The target is RNA polymerase subunit sigma-70 from Eubacteriales.

Target sequence: MKDRKLIERARNGDKDALDEIVIRYYDDIYRFCLYMTGEEQDSYDISQEVFLRFFSYMNSYRHRNLKGYLLIIARNLCRDYLRRRSRENETGFPDGLAEKKDPIGSVELELLMNRLLGQLPCEQREVIILRIREEFKFKEIAGITGDSLSTVKSRYRLGIARMRSLLESEKGDDSL

Starting minibinder sequence: MDIEDVKKSVRKARRRHERRKKTSKRKFIRDYLEMLLVLIRLFLEDSDGSGSSVVRRLRKIAEKIKEMMKQ

This is the structural model for those sequences.
Amino acid sequence: MKDRKLIERARNGDKDALDEIVIRYYDDIYRFCLYMTGEEQDSYDISQEVFLRFFSYMNSYRHRNLKGYLLIIARNLCRDYLRRRSRENETGFPDGLAEKKDPIGSVELELLMNRLLGQLPCEQREVIILRIREEFKFKEIAGITGDSLSTVKSRYRLGIARMRSLLESEKGDDSL
Amino acid sequence: MDIEDVKKSVRKARRRHERRKKTSKRKFIRDYLEMLLVLIRLFLEDSDGSGSSVVRRLRKIAEKIKEMMKQ
Repeated sequence: MKDRKLIERARNGDKDALDEIVIRYYDDIYRFCLYMTGEEQDSYDISQEVFLRFFSYMNSYRHRNLKGYLLIIARNLCRDYLRRRSRENETGFPDGLAEKKDPIGSVELELLMNRLLGQLPCEQREVIILRIREEFKFKEIAGITGDSLSTVKSRYRLGIARMRSLLESEKGDDSL
Repeated sequence: MDIEDVKKSVRKARRRHERRKKTSKRKFIRDYLEMLLVLIRLFLEDSDGSGSSVVRRLRKIAEKIKEMMKQ
């Protein structure tokens, strides 16, 4: 069923339509929050707030990409979270993302990803995630972040260059 | 429709997400591996083509990721 039809039904109190909207986008929203914050529990809390805010805005929602709209809300909430965390003198991601046991041996690669993303200013991090994982065009990212197209492109290039520089400075062994 | 209806719907979706994570850790780790592989490809494309030890290490990591994703 198309998103517009689900939203119209949910506006009219159809709880099954509400459930379908939430289940359709929950994993994408959680994933974005996790990449932005590096914290599983906080990402669950932020994901809930995304849908609560969408519900409060639902009557004013217009014909737009629903995933993109939910990501606007998620991006703003993640930035608010990160600002609060910064005032508490925390930088980067915590070390708690890696699984304690990992039978497929991916712990070191997960730690690498968290280190790369955690070293970026949040403005660069969000553009990287939206471009690479969510596959938005730069113009669409500009709409989500509220920045100019040239600013979004610059943040992307700077973010990629910074992550590459971090990898180049790292003296890893051949086990990676 | 009210706030509690939304919270109930979100709790259902969260439980579904957690169950899927527990039953197939490989699927959820795959998301990280896919993103890392894309990033490595971009790093190699933006390289000045130096053939440095970093470039060789990045290629080794990419091959390891591809092997892990086949399982």

All structures and binding changes described here are computational predictions, not experimental observations.

Here Met35Phe, in the binder's second helix, raises predicted binding. Methionine lies against the target's Tyr35, Met113, Leu117 and Ile129. Phenylalanine keeps these neighbours and also reaches Ile128, Ile132 and Arg133, so its broad ring probably fills this largely hydrophobic site more completely. The variant becomes the template, the design on which further swaps are made.

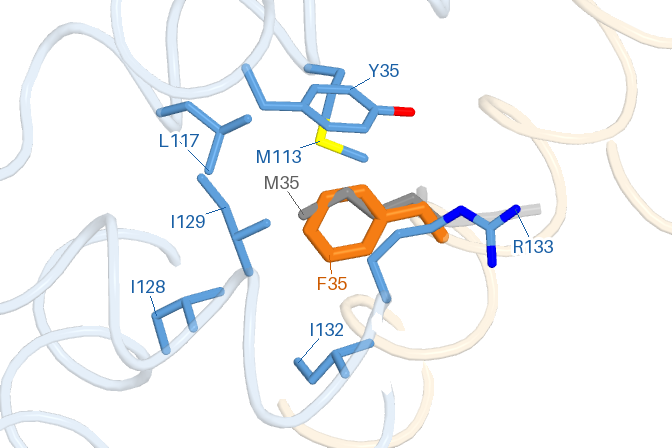
Met35Phe beside target Tyr35, Met113, Ile129 and Ile132, with the old side chain in gray, the new one in orange and target residues in blue. Dashes in these pictures mark polar contacts in a single prediction; the text goes by what most predictions agree on, which may be fewer bonds.

Predicted binding with Leu33His and Leu36Asp, both in the second helix, worsens. Leu33 rests on target Leu109, whereas histidine only grazes Glu110. Leu36 meets target Leu109, Leu112 and Met113, of which aspartate retains only Met113. Polar groups seem poorly suited to this nonpolar surface, although the cost cannot be divided between the swaps. Both leucines stay.

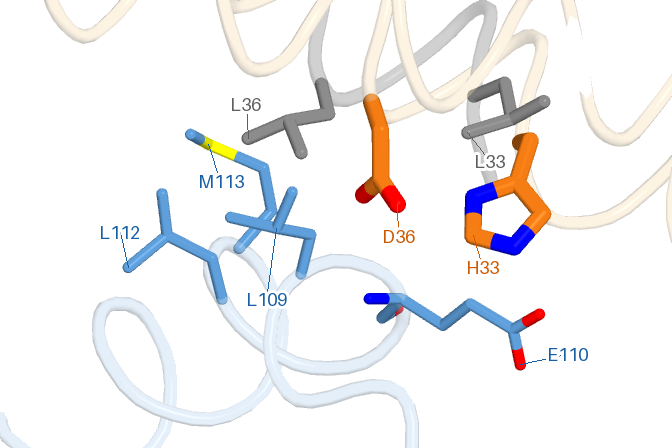
Leu36Asp and Leu33His with target Leu109, Glu110, Leu112 and Met113.

Once Ser9Thr and Tyr32Met are introduced, the modelled interaction with the target strengthens. In the first helix, threonine preserves serine's contact with target Leu18 and its hydrogen bond to Asp19, while adding Val22. In the second, methionine keeps tyrosine's contacts with target Tyr35, Glu110 and Met113, and gains Leu109 and a backbone-mediated hydrogen bond with Tyr35. Either the extra methyl group or the flexible chain could improve the fit. Both swaps enter the template.

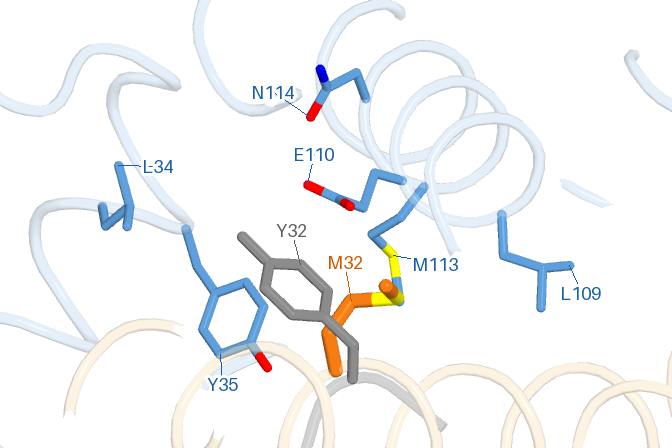
Tyr32Met with target Tyr35, Leu109, Glu110 and Met113.

According to the structural model, the pairing of Ile29Leu and Arg57Ser greatly decreases binding. Position 29, in the second helix, trades target Ile104 and Glu110 for Ser106. Arg57, in the third helix, sits near the like-charged target Arg115, but forms a salt bridge with Glu170 and hydrogen bonds to the backbone of Leu167 and Leu176. The short serine makes no lasting contact. Losing that polar network is a plausible cause, though neither swap is tested alone, and the template is unchanged.

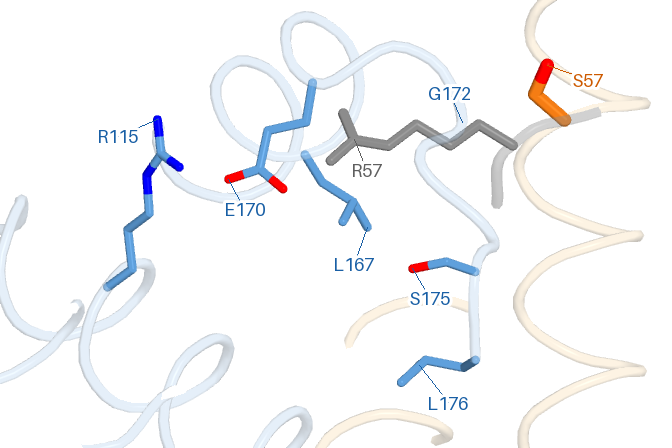
Arg57Ser with target Arg115, Leu167, Glu170 and Leu176.

Here Ala13Gly, in the first helix, keeps predicted binding about steady. Alanine leans on target Tyr26, while glycine only brushes Tyr26 and Val22. Binder Thr9 loses its hydrogen bond to target Asp19, but binder Arg16 gains a salt bridge to the same residue. The methyl group appears to contribute little, or its loss is compensated. The template keeps alanine.

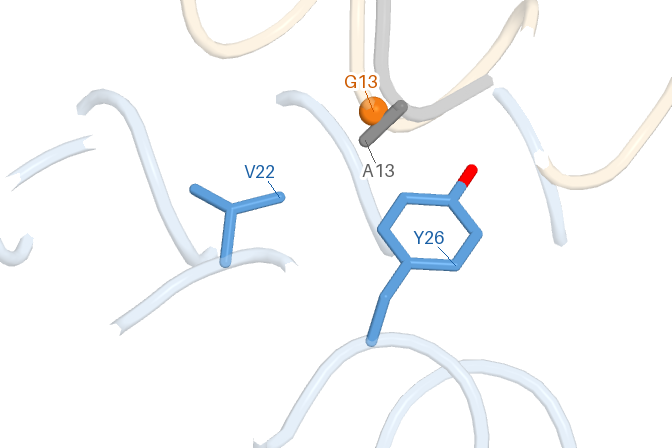
Ala13Gly with target Val22 and Tyr26.

Computed binding with His17Phe and Phe35Tyr worsens sharply. His17, in the first helix, sits among target Tyr26, Tyr30 and Tyr44 and hydrogen-bonds to the last. Phenylalanine cannot make that bond and lies against Tyr26, Asp27 and Tyr30. Tyrosine at position 35 retains only target Ile132 and Arg133, perhaps because its hydroxyl is hard to accommodate in the hydrophobic site. Either swap could be responsible, and neither is kept.

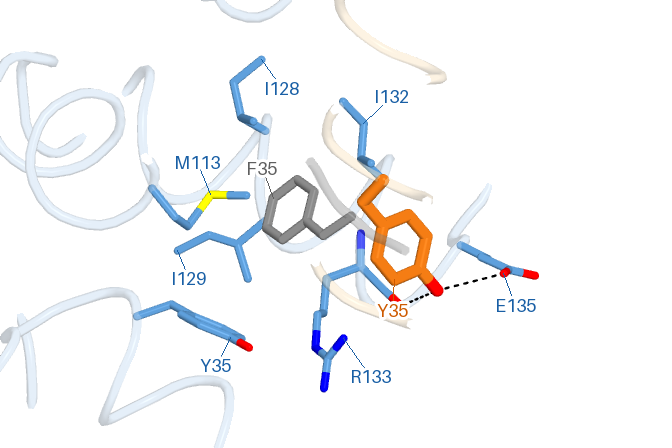
Phe35Tyr with target Tyr35, Met113, Ile129, Ile132 and Arg133.

Once Ile29Met is introduced, the predicted interaction persists essentially unaltered. Methionine leaves target Ile104 and Glu110 for Ser106, as leucine did earlier. That this shift is tolerated here points towards Arg57Ser as the source of the earlier loss, although methionine cannot stand in exactly for leucine. Isoleucine remains in the template.

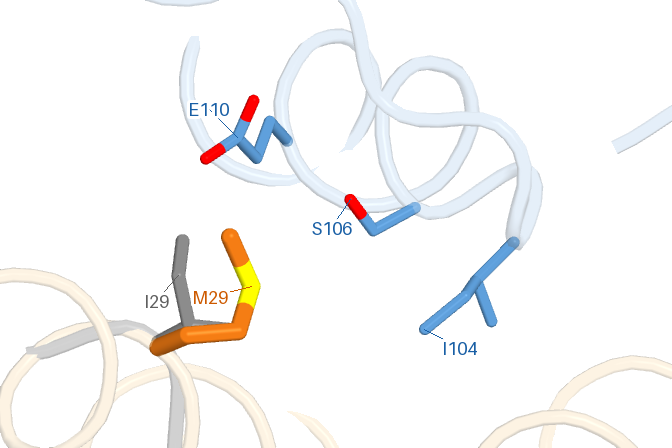
Ile29Met with target Ile104, Ser106 and Glu110.

According to the structural model, combining Arg26Pro and Phe43Leu in the second helix leaves binding about the same. Proline settles against target Ile104, which arginine only skims. Leucine keeps phenylalanine's contacts with target Ile160, Met163 and Arg164, but gives up Leu167 and a backbone-mediated hydrogen bond with Arg164. The swaps could each be neutral or could cancel, and the pair is not adopted.

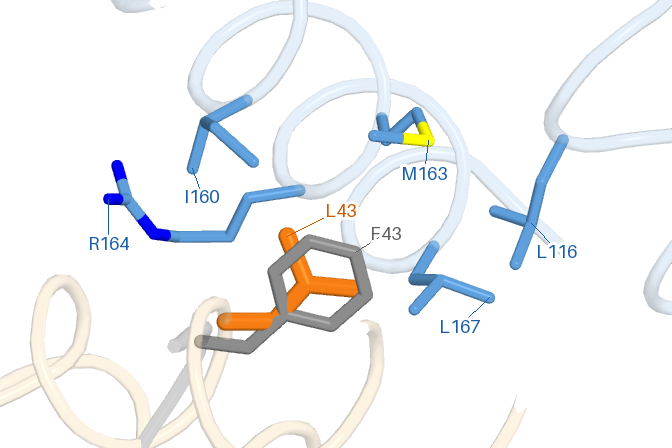
Phe43Leu, in the variant that also carries Arg26Pro, with target Ile160, Met163, Arg164 and Leu167.

Here Phe43Leu on its own raises predicted binding. Leucine again meets target Ile160, Met163 and Arg164, with the same losses as before, so the local contacts do not explain the gain. A smaller aliphatic side chain may simply sit more comfortably against this target helix. The comparison suggests that Arg26Pro offset the benefit, possibly because proline lacks the backbone amide hydrogen that helices use. Leu43 joins the template.

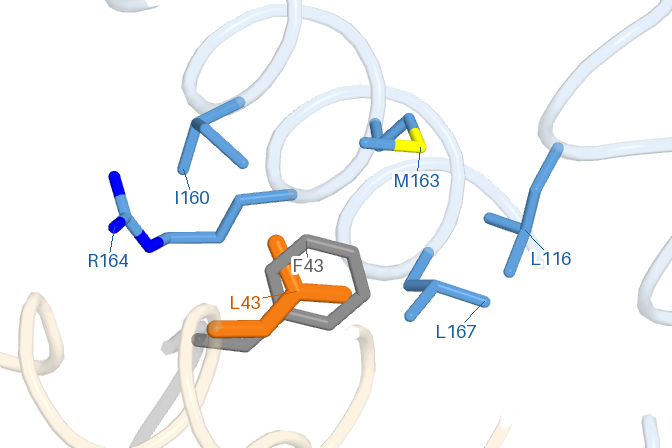
Phe43Leu with target Leu116, Ile160, Met163, Arg164 and Leu167.

Predicted binding with Leu42Phe and Leu43Glu worsens markedly. Leu42, in the second helix, spans target Ile132 and Ile160, but phenylalanine meets only Ile160. Glutamate at position 43 forms a salt bridge with target Arg164 while abandoning Ile160 and Met163. The new charge pair apparently cannot repay the lost hydrophobic contact, though the swaps' separate effects are unknown. The template keeps both leucines.

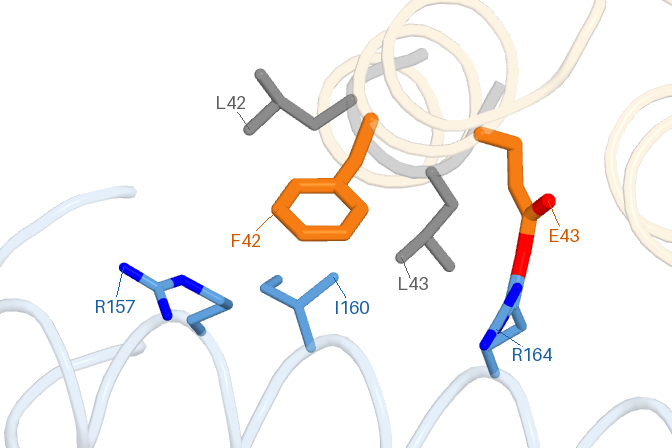
Leu43Glu and Leu42Phe with target Arg157, Ile160 and Arg164, the old binder being laid onto the new pose.

Once Val54Leu is introduced in the third helix, the computed interaction stays much as it was. Valine touches target Leu167 and Glu168, and the longer leucine also reaches Arg164. Binder Leu58, however, loses its contact with Leu167, so the added bulk may only redistribute the packing. Valine is retained.

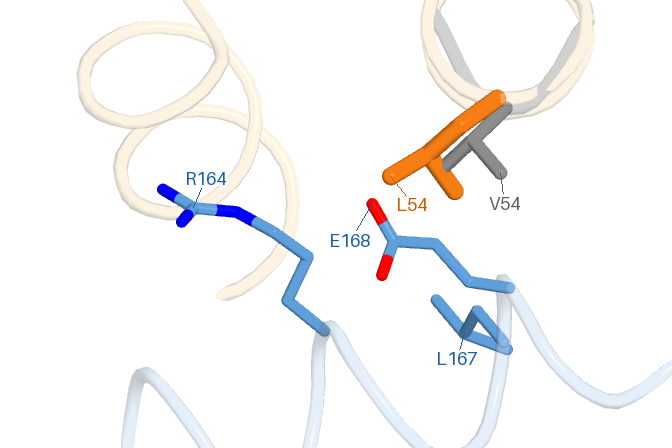
Val54Leu with target Arg164, Leu167 and Glu168.

According to the structural model, Val10Ile, in the first helix, leaves binding practically unaffected. Isoleucine preserves valine's contacts with target Gln48 and Phe51 and adds Leu52. The site seems to have room for the extra carbon without rewarding it, and the template keeps valine.

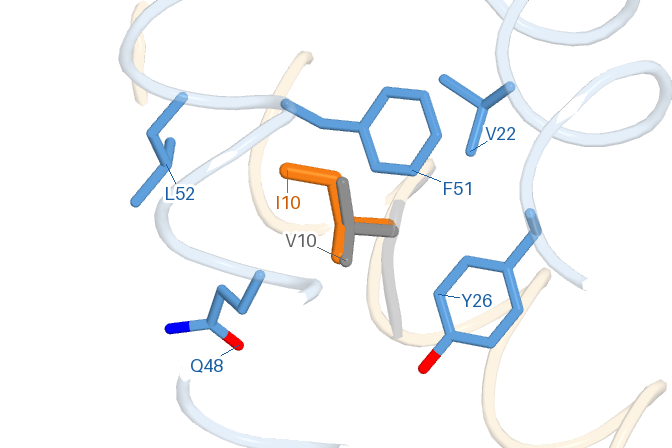
Val10Ile with target Gln48, Phe51 and Leu52.

Here Val6Trp together with Ile29Leu lowers predicted binding steeply. Val6, in the first helix, nestles among target Leu18, Leu52 and Phe55. Tryptophan loses both leucines and lies against Phe55 and Ser56, as though too large for the space. Leu29 touches target Ser106 and Glu110, just as isoleucine does in the current template. The contacts therefore implicate tryptophan, but Ile29Leu has now appeared in two strongly unfavorable variants and cannot be cleared. Neither swap is carried forward.

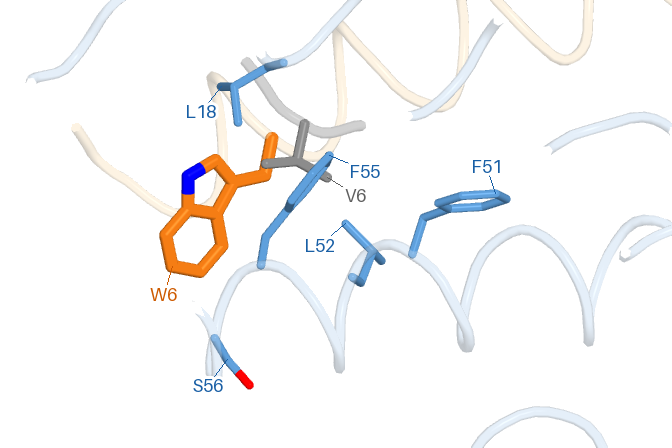
Val6Trp with target Leu18, Leu52, Phe55 and Ser56.

Modelled binding with Ala13Leu worsens. Leucine exchanges alanine's contact with target Tyr26 for Val22 and Ile23. Farther along the first helix, binder Arg20 and Lys21 lose their salt bridges to target Asp27 and Glu40, although other salt bridges form. Since glycine is tolerated here, the likely difficulty is bulk that shifts the helix. Alanine stays.

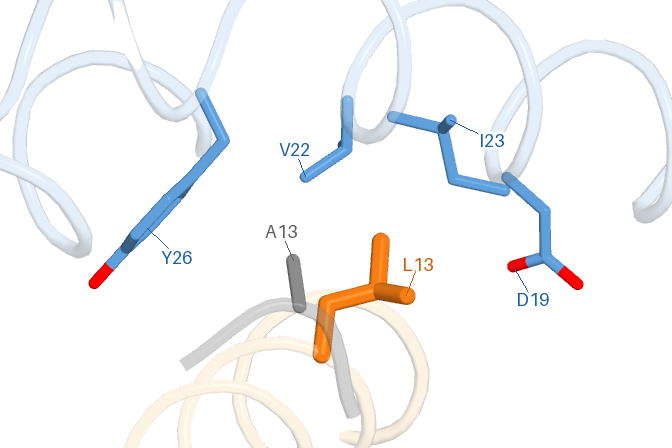
Ala13Leu with target Asp19, Val22, Ile23 and Tyr26.

Once Phe35Val is introduced, the predicted interaction weakens. Valine retains target Met113 and Arg133 but loses Tyr35, Ile129 and Ile132. It is just as nonpolar in character, yet presumably too short to fill the site, which agrees with the earlier gain from methionine to phenylalanine. The template keeps Phe35.

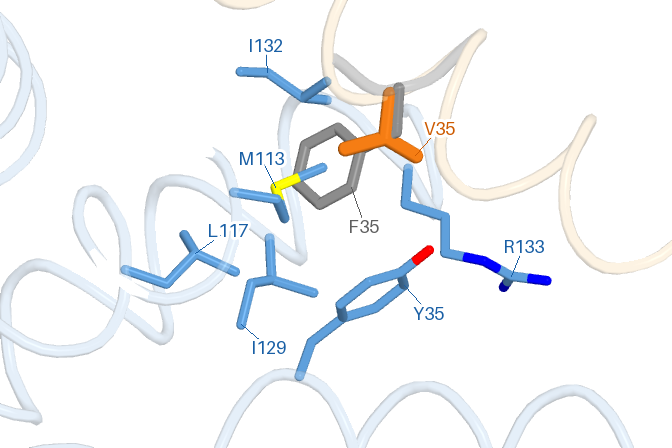
Phe35Val with target Tyr35, Met113, Ile129, Ile132 and Arg133.

The best design overall thus carries Ser9Thr, Tyr32Met, Met35Phe and Phe43Leu. It is predicted to bind far better than the starting design, and its interface is modelled with confidence.

Final sequence: MDIEDVKKTVRKARRRHERRKKTSKRKFIRDMLEFLLVLIRLLLEDSDGSGSSVVRRLRKIAEKIKEMMKQ

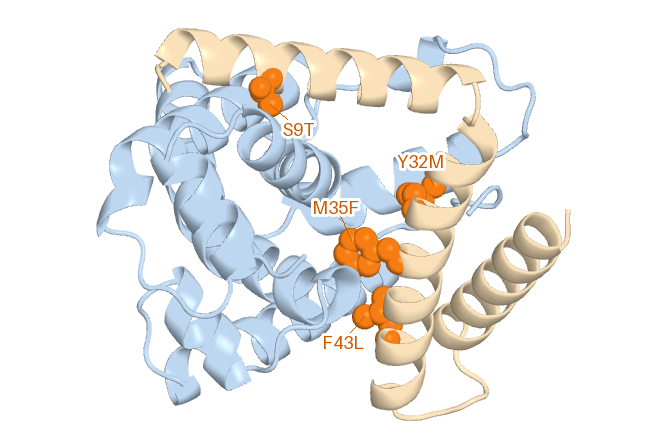
The whole final complex, with the target in pale blue, the binder in pale orange and side chains that differ from the start as orange spheres.

The predictions favor a binder whose second helix presents a well-fitted hydrophobic face. The clearest preferences are phenylalanine at position 35, against target Tyr35, Met113, Ile129 and Ile132, and leucine at position 43, against target Ile160, Met163 and Arg164. Leucines at 33, 36 and 42 complete this face, and Met32 is favored together with Thr9, on the evidence of paired swaps.

Along the first helix, the models favor compact side chains: valine at 6, valine or isoleucine at 10, and alanine or glycine at 13. Polar residues appear worth keeping where they have partners, notably His17 among the target's tyrosines and Asp27, and Arg57 beside target Glu170, although neither was changed alone. Methionine at 29 and leucine at 54 are tolerated without predicted benefit.

The predictions argue against shrinking position 35 to valine or enlarging position 13 to leucine. Less certainly, they disfavor polar or charged groups on the hydrophobic face, bulky rings at 6 and 42, proline at 26 and leucine at 29. Throughout, matching a side chain's size and polarity to its site appears to matter more than adding contacts.